# Side-chain replacements in a nanobody against a DUF2188 protein

The target is a bacterial DUF2188 domain-containing protein, possibly just one domain of it. The site of interest spans several strands and neighbouring loops, and the binder is a nanobody (VHH).

Target sequence: MAARPQVAVEPRPDGRWAVQTDKTQRADSLHERKSDAIARGKELAENKHTELLIKNENGQISAKHSYGNDPRGTKG

Starting nanobody: QLQLVESGGGLVQAGGSLRLSCTASGSASYMGWFRQGPGKEREFVAYIEISNGNTYYADSVKGRFTISRDNAKNTLYLQMNSLKSEDTAVYYCAATLYGSYRNYVWGKGTRVTVSS

The two are predicted to dock like this:
């Protein structure tokens, strides 16, 4: 069915970093420091069992972390 | 190529109002205003997300400045009310291309001087 909405840490024009869940209009939060946005984004992606995308200042994805994918498949 | 042309700057007394305009020659993802006061670094004032109309303001201008856009004229406005001497600056229109958040195209700037 539909994929789980990804969580992104992305820059904003005001110099802040947004934590944005895909397909939402409002960001979860805005942070002065990228590291703070990453920490919040990680927490949110873990809770949603989805991916965290980290973008650099030009908007390109610099890192991607999965919190809902088990690469060994299931076991059970 | 995206180009930005500002107008509306001038001399105004404290407590007064000005409206700045910025006409864009192309499409952008974000449009906004920055300013640079004497001896200071350029600072953010306000921006609008073109896709959803969401607006954002620096704390120093909230409640006094309003950013808006006329899509038909591809024109960005900054309504500045209750002006203070610390609002004295060159105001720059700025825009970002799709997929770009901080790679700005800049206008030439328009000077606003607020006298007390």
């Amino acid at each position: 069915m539909a994929a789980r909405p990804q969580v992104a840490v992305e820059p904003r024009p005001d110099g802040r970093w947004a934590v944005q869940t895909d397909k939402t209009q409002r960001a979860d939060s805005l942070h002065e420091r990228k590291s703070d946005a990453i920490a919040r984004g990680k927490e949110l992606a873990e809770n949603k069992h989805t991916e965290l995308l980290i973008k650099n200042e030009n908007g390109q994805i610099s890192a991607k972390h999965s919190y809902g994918n088990d690469p060994r498949g299931t076991k059970g | 190529q995206l180009q930005l042309v500002e107008s509306g700057g001038g001399l105004v007394q404290a407590g007064g109002s000005l409206r700045l305009s910025c006409t864009a020659s192309g499409s952008a993802s974000y449009m906004g205003w920055f300013r640079q006061g004497p001896g200071k670094e350029r600072e953010f004032v306000a921006y609008i997300e073109i896709s959803n109309g969401n607006t954002y303001y620096a704390d120093s201008v909230k409640g006094r400045f309003t950013i808006s856009r006329d899509n038909a004229k591809n024109t960005l406005y900054l309504q500045m009310n209750s002006l203070k001497s610390e609002d004295t600056a060159v105001y720059y229109c700025a825009a970002t291309l799709y997929g770009s958040y901080r790679n700005y195209v800049w206008g030439k700037g328009t000077r606003v001087t607020v006298s007390s």

All structures and binding outcomes here come from computer prediction, and none is measured. Numbering is sequential along each chain and follows no antibody scheme. Each variant is built on the running best and compared with it.

## 1. N to K at position 52

Binder N52 lies in CDR2. The starting design has no reliable placement on the target, so its contacts are unknown.

With lysine, predicted binding is much stronger, and this becomes the running best. K52 hydrogen bonds to the backbone of target T24 and rests against target Q25, which its own backbone also hydrogen bonds to. Lysine's long reach to a backbone carbonyl may help anchor the loop.

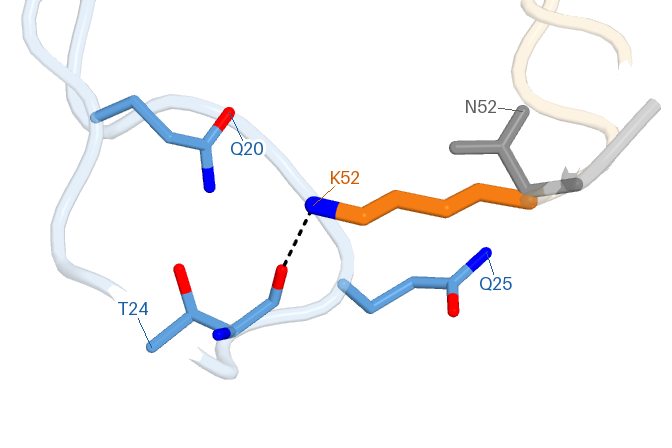
N to K at position 52 near target Q20, T24 and Q25, with the old side chain gray, the new one orange and target residues blue. In every panel, a dashed line is a polar contact in that particular model; the description keeps to bonds found in a majority of the models.

## 2. Y to E at position 30, R to N at position 102

Binder Y30, in CDR1, hydrogen bonds to target R12 and lies against R12 and P13. Binder R102, in CDR3, contacts target P11, G15 and W17, hydrogen bonds to the backbone of R12, G15 and R16, and forms a salt bridge with E57.

Predicted binding is much weaker, and the nanobody has no dependable pose. Both replacements remove well-connected side chains, so this variant cannot divide the blame.

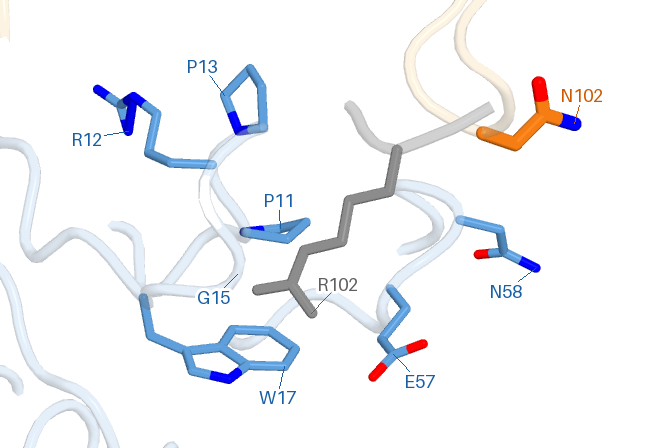
R to N at position 102, overlaid on the earlier pose near target P11, R12, G15, W17 and E57.

## 3. Y to V at position 30

This replacement changes only the tyrosine that meets target R12 and P13.

The result is weaker predicted binding. V30 just grazes target P13, binder Y101 loses target E10, and binder N54 stops leaning on target Q25. Binder F44 gains contact with target P13 and binder E49 forms a salt bridge with target R12, apparently without compensating. Valine is probably too short, and it lacks a hydroxyl.

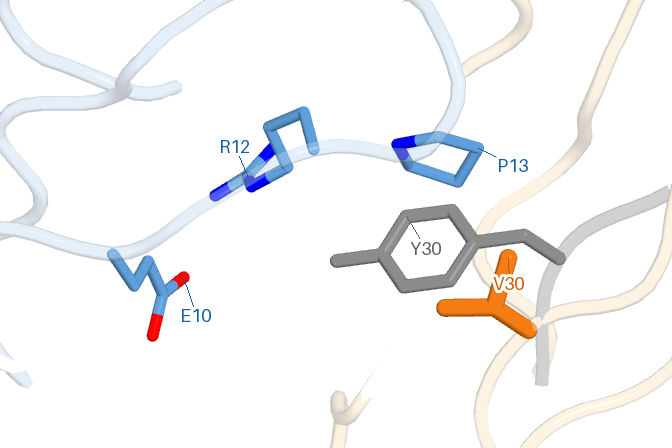
Y to V at position 30, with target E10, R12 and P13.

## 4. Y to P at position 30

Proline now replaces the same tyrosine beside target R12 and P13.

Predicted binding weakens sharply, with no trustworthy placement. Proline offers neither the aromatic surface nor the hydrogen bond, and it may also distort CDR1.

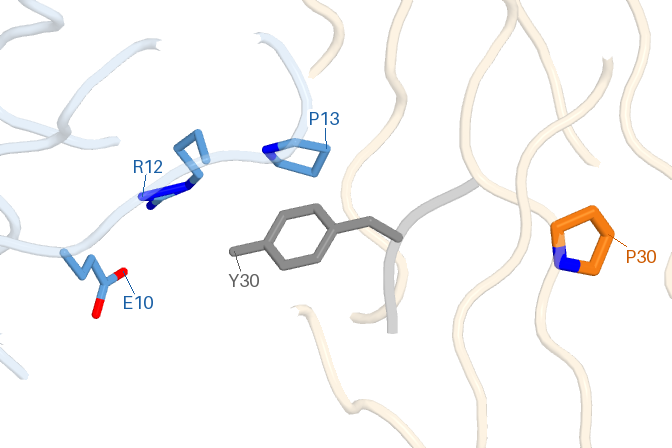
Y to P at position 30, overlaid on the earlier pose near target E10, R12 and P13.

## 5. K to D at position 52

Binder K52 engages target Q25 and the backbone of T24. Aspartate is shorter and oppositely charged.

This variant has much weaker predicted binding and no settled pose. A likely reason is that a carboxylate cannot donate a hydrogen bond to a backbone carbonyl.

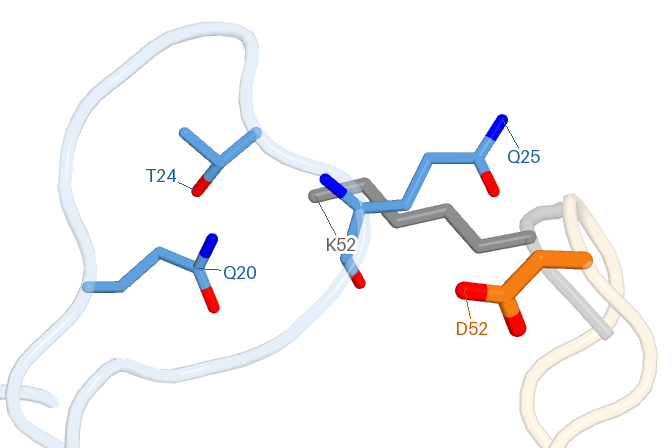
K to D at position 52, with target Q20, T24 and Q25.

## 6. Y to E at position 56

Binder Y56, just after CDR2, rests against target L30.

Predicted binding is stronger, and E56 joins K52 in the running best. Glutamate keeps the L30 contact and adds salt bridges to target R16 and R26. An acid probably suits this basic patch better than a neutral ring does.

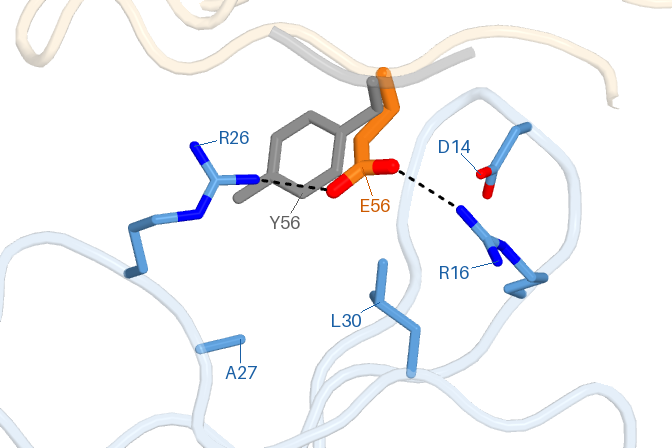
Y to E at position 56, with target D14, R16, R26 and L30.

## 7. S to F at position 100

Binder S100, in CDR3, makes only glancing contact with target N58.

Phenylalanine makes predicted binding much weaker. F100 finds no consistent partner on the target. Losing so faint a contact hardly explains the drop, though the ring might disturb the loop's shape.

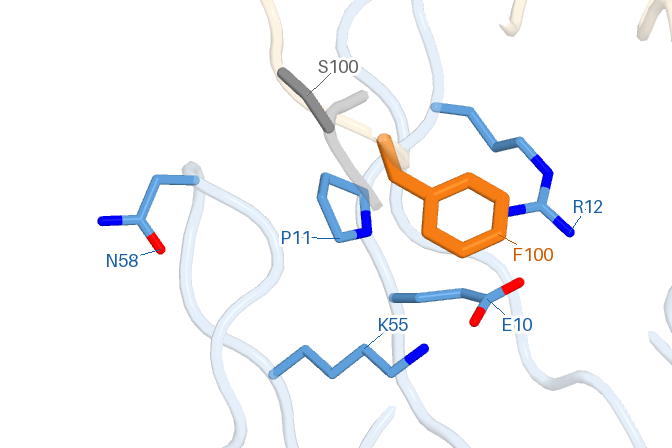
S to F at position 100, with target E10, P11, R12, K55 and N58.

## 8. R to I at position 102

Binder R102 links the target backbone at R12, G15 and R16 with target E57. Isoleucine is branched and nonpolar.

Predicted binding comes out far weaker. I102 sits against target E57 and N58, while binder Y101 loses its hydrogen bond to target K55 and its packing with E10 and G59. Without arginine's polar anchoring, the neighbouring residue seems to slip too.

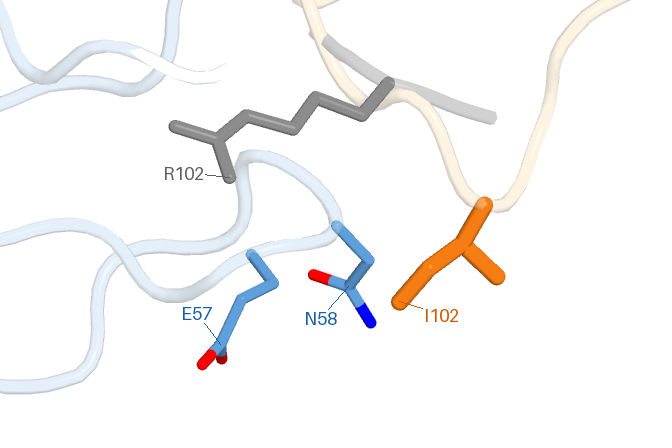
R to I at position 102 near target E57 and N58, with the old binder overlaid on the new pose.

## 9. R to Q at position 102

Glutamine puts a neutral amide where arginine meets the target backbone and E57.

Again, predicted binding is much weaker. Q102 only brushes target E57, and binder E56 ends up near the like-charged target D14. Polarity alone appears insufficient without arginine's length, charge and spread of hydrogen bond donors.

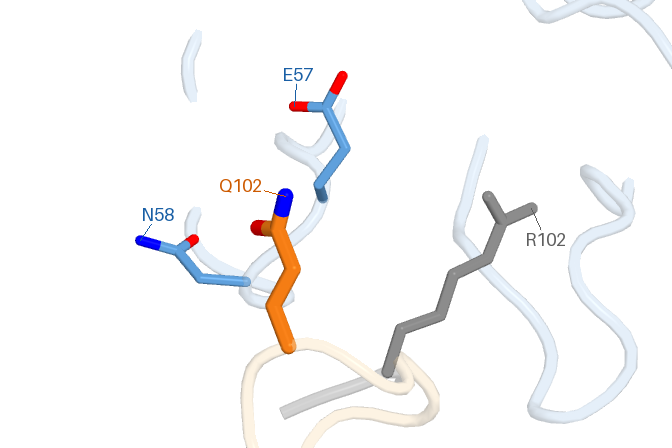
R to Q at position 102 near target E57 and N58, with the old binder overlaid on the new pose.

## 10. Y to V at position 47

Binder Y47, a framework residue just before CDR2, lies across target R12, P13 and D14.

Much weaker predicted binding follows, and no reliable pose emerges. Valine probably cannot cover this turn of the target as a broad ring does.

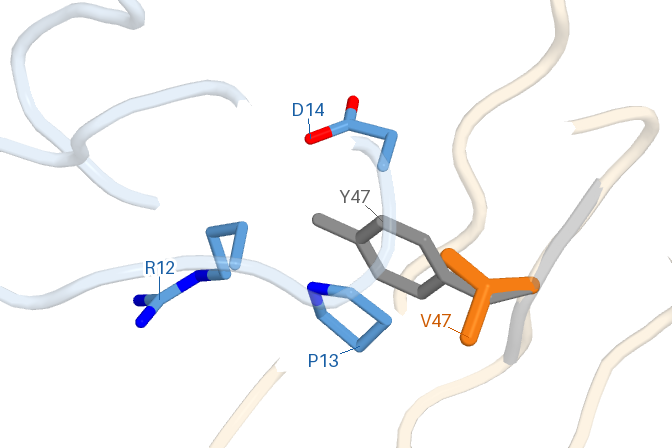
Y to V at position 47, overlaid on the earlier pose near target R12, P13 and D14.

## 11. R to N at position 102

This replacement from variant 2 now comes alone, removing the arginine that holds the target backbone and E57.

It is enough to make predicted binding much weaker. N102 scarcely reaches target E57 and N58, binder Y101 loses its hydrogen bond to target K55, and binder E56 approaches the acidic target D14. As with glutamine, an amide seems unable to stand in for the guanidinium group.

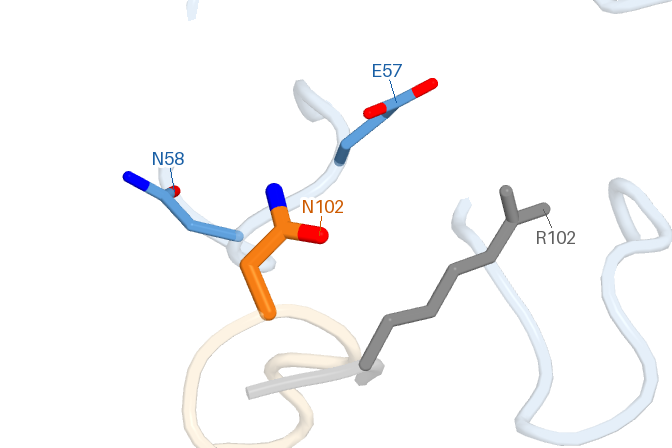
R to N at position 102 near target E57 and N58, with the old binder overlaid on the new pose.

## 12. Y to F at position 101, Y to P at position 104

In CDR3, binder Y101 hydrogen bonds to target E10 and K55 and contacts E10, P11 and G59. Binder Y104 rests on target P13 and hydrogen bonds to its backbone.

Together, the replacements leave predicted binding far weaker. F101 keeps only target P11, P104 has no lasting contact, and binder R102 loses its hydrogen bonds to the backbone of target R12 and R16. Lost hydroxyls and a proline-constrained loop could both contribute.

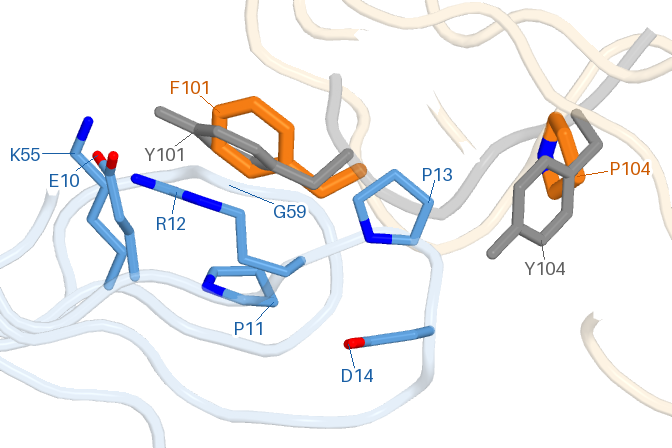
Y to F at position 101 and Y to P at position 104, with target E10, P11, P13, K55 and G59.

## 13. Y to I at position 30, G to Y at position 99

Binder Y30 covers target R12 and P13, while binder G99, in CDR3, skims target N58 and G59.

Predicted binding is much weaker, with no dependable placement. That fits the other losses of Y30, but a ring in place of glycine could also crowd CDR3, and the effects cannot be separated.

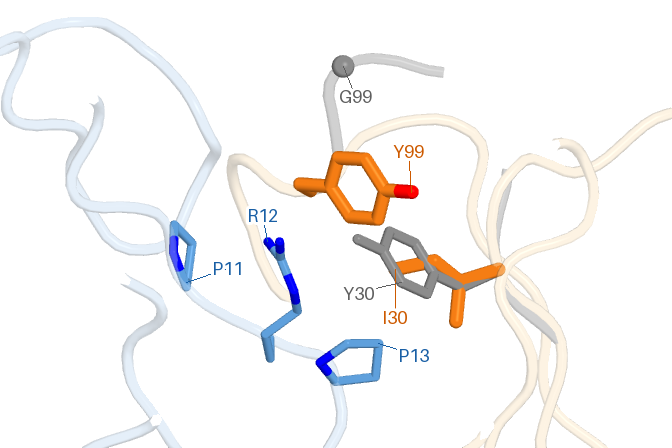
Y to I at position 30 and G to Y at position 99, overlaid on the earlier pose near target P11, R12 and P13.

## 14. K to H at position 52

Histidine replaces the lysine that engages target T24 and Q25.

Predicted binding weakens. H52 still lies against target Q25, but this position's hydrogen bonds disappear, as does one from binder N54 to Q25. Histidine is shorter and mostly neutral, so it probably preserves packing without matching lysine's reach.

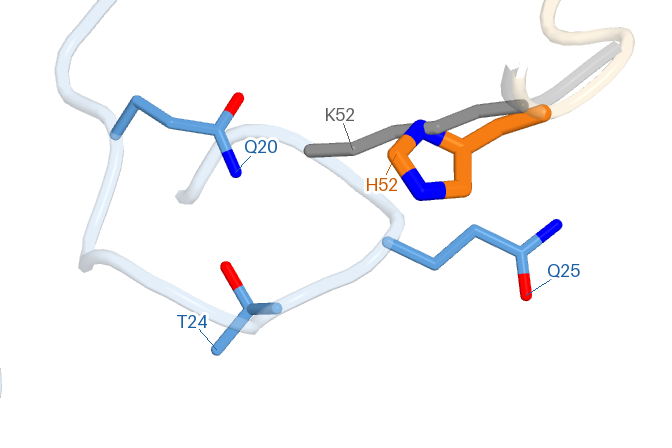
K to H at position 52, with target Q20, T24 and Q25.

## 15. G to N at position 99, Y to L at position 101

Binder G99 lightly contacts target N58 and G59, and binder Y101 bridges target E10 and K55.

The pair gives far weaker predicted binding. N99 contacts and hydrogen bonds to target E10, while L101 meets target G15 and makes a backbone-to-backbone hydrogen bond with target E57. However, binder R102 loses target G15 and its bond to the R12 backbone. The loop seems to shift, gaining contacts at the expense of more useful ones.

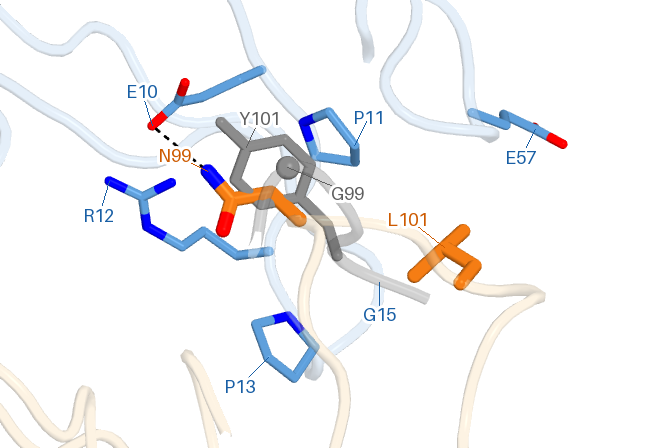
G to N at position 99 and Y to L at position 101 near target E10, R12, G15 and E57, with the old binder overlaid on the new pose.

## 16. Y to P at position 98, S to F at position 100

Binder Y98, in CDR3, has no persistent target contact, and binder S100 only grazes target N58.

Predicted binding is stronger, and both replacements enter the running best. The contacts do not explain why: P98 has no regular partner, and F100 merely brushes N58. Since F100 alone fares poorly in variant 7, proline may shape the loop to accommodate it. P98 is not tested without F100.

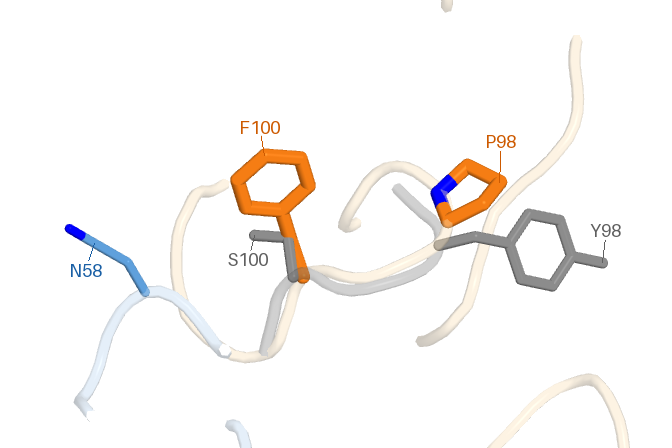
Y to P at position 98 and S to F at position 100, with target N58.

## 17. E to K at position 56, F to Y at position 100

In the running best, binder E56 pairs with target R16 and contacts L30, while binder F100 just reaches target N58.

Predicted binding becomes much weaker, and the pose is uncertain. Repulsion between binder K56 and target R16 is plausible, although the added hydroxyl at position 100 may also matter.

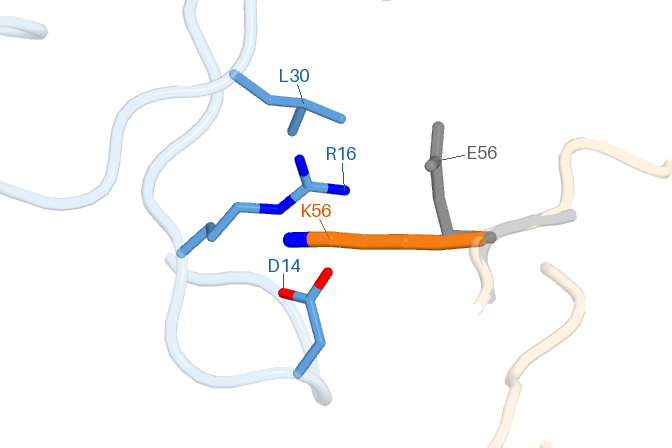
E to K at position 56, overlaid on the earlier pose near target D14, R16 and L30.

## What this target wants from a binder

The best design overall is variant 16, which carries K52, E56, P98 and F100. Its interface is confidently modelled, and its predicted binding is much stronger than that of the start.

Final nanobody: QLQLVESGGGLVQAGGSLRLSCTASGSASYMGWFRQGPGKEREFVAYIEISKGNTEYADSVKGRFTISRDNAKNTLYLQMNSLKSEDTAVYYCAATLPGFYRNYVWGKGTRVTVSS

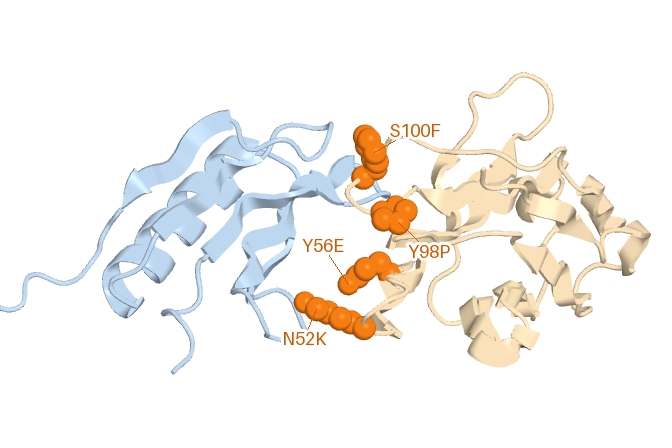
The final complex, with the target pale blue, the binder pale orange and side chains that differ from the start as orange spheres.

The predictions favor a binder that surrounds the target stretch from E10 to W17. Arginine at binder position 102 holds that backbone and pairs with target E57. Tyrosines at binder positions 30, 47 and 104 cover the turn around target P13, and binder Y101 bridges target E10 and K55. The evidence for Y101 and Y104 is less direct, since they change only in paired replacements.

Around CDR2, the predictions favor lysine at position 52 to reach the backbone of target T24, with binder N54 hydrogen bonding to target Q25, and an acid at position 56 facing target R16. In CDR3, they support F100 only alongside P98.

They argue against smaller, nonaromatic residues at binder positions 30 and 47, shorter or acidic ones at 52, neutral ones at 102 and, more tentatively, a positive charge at 56.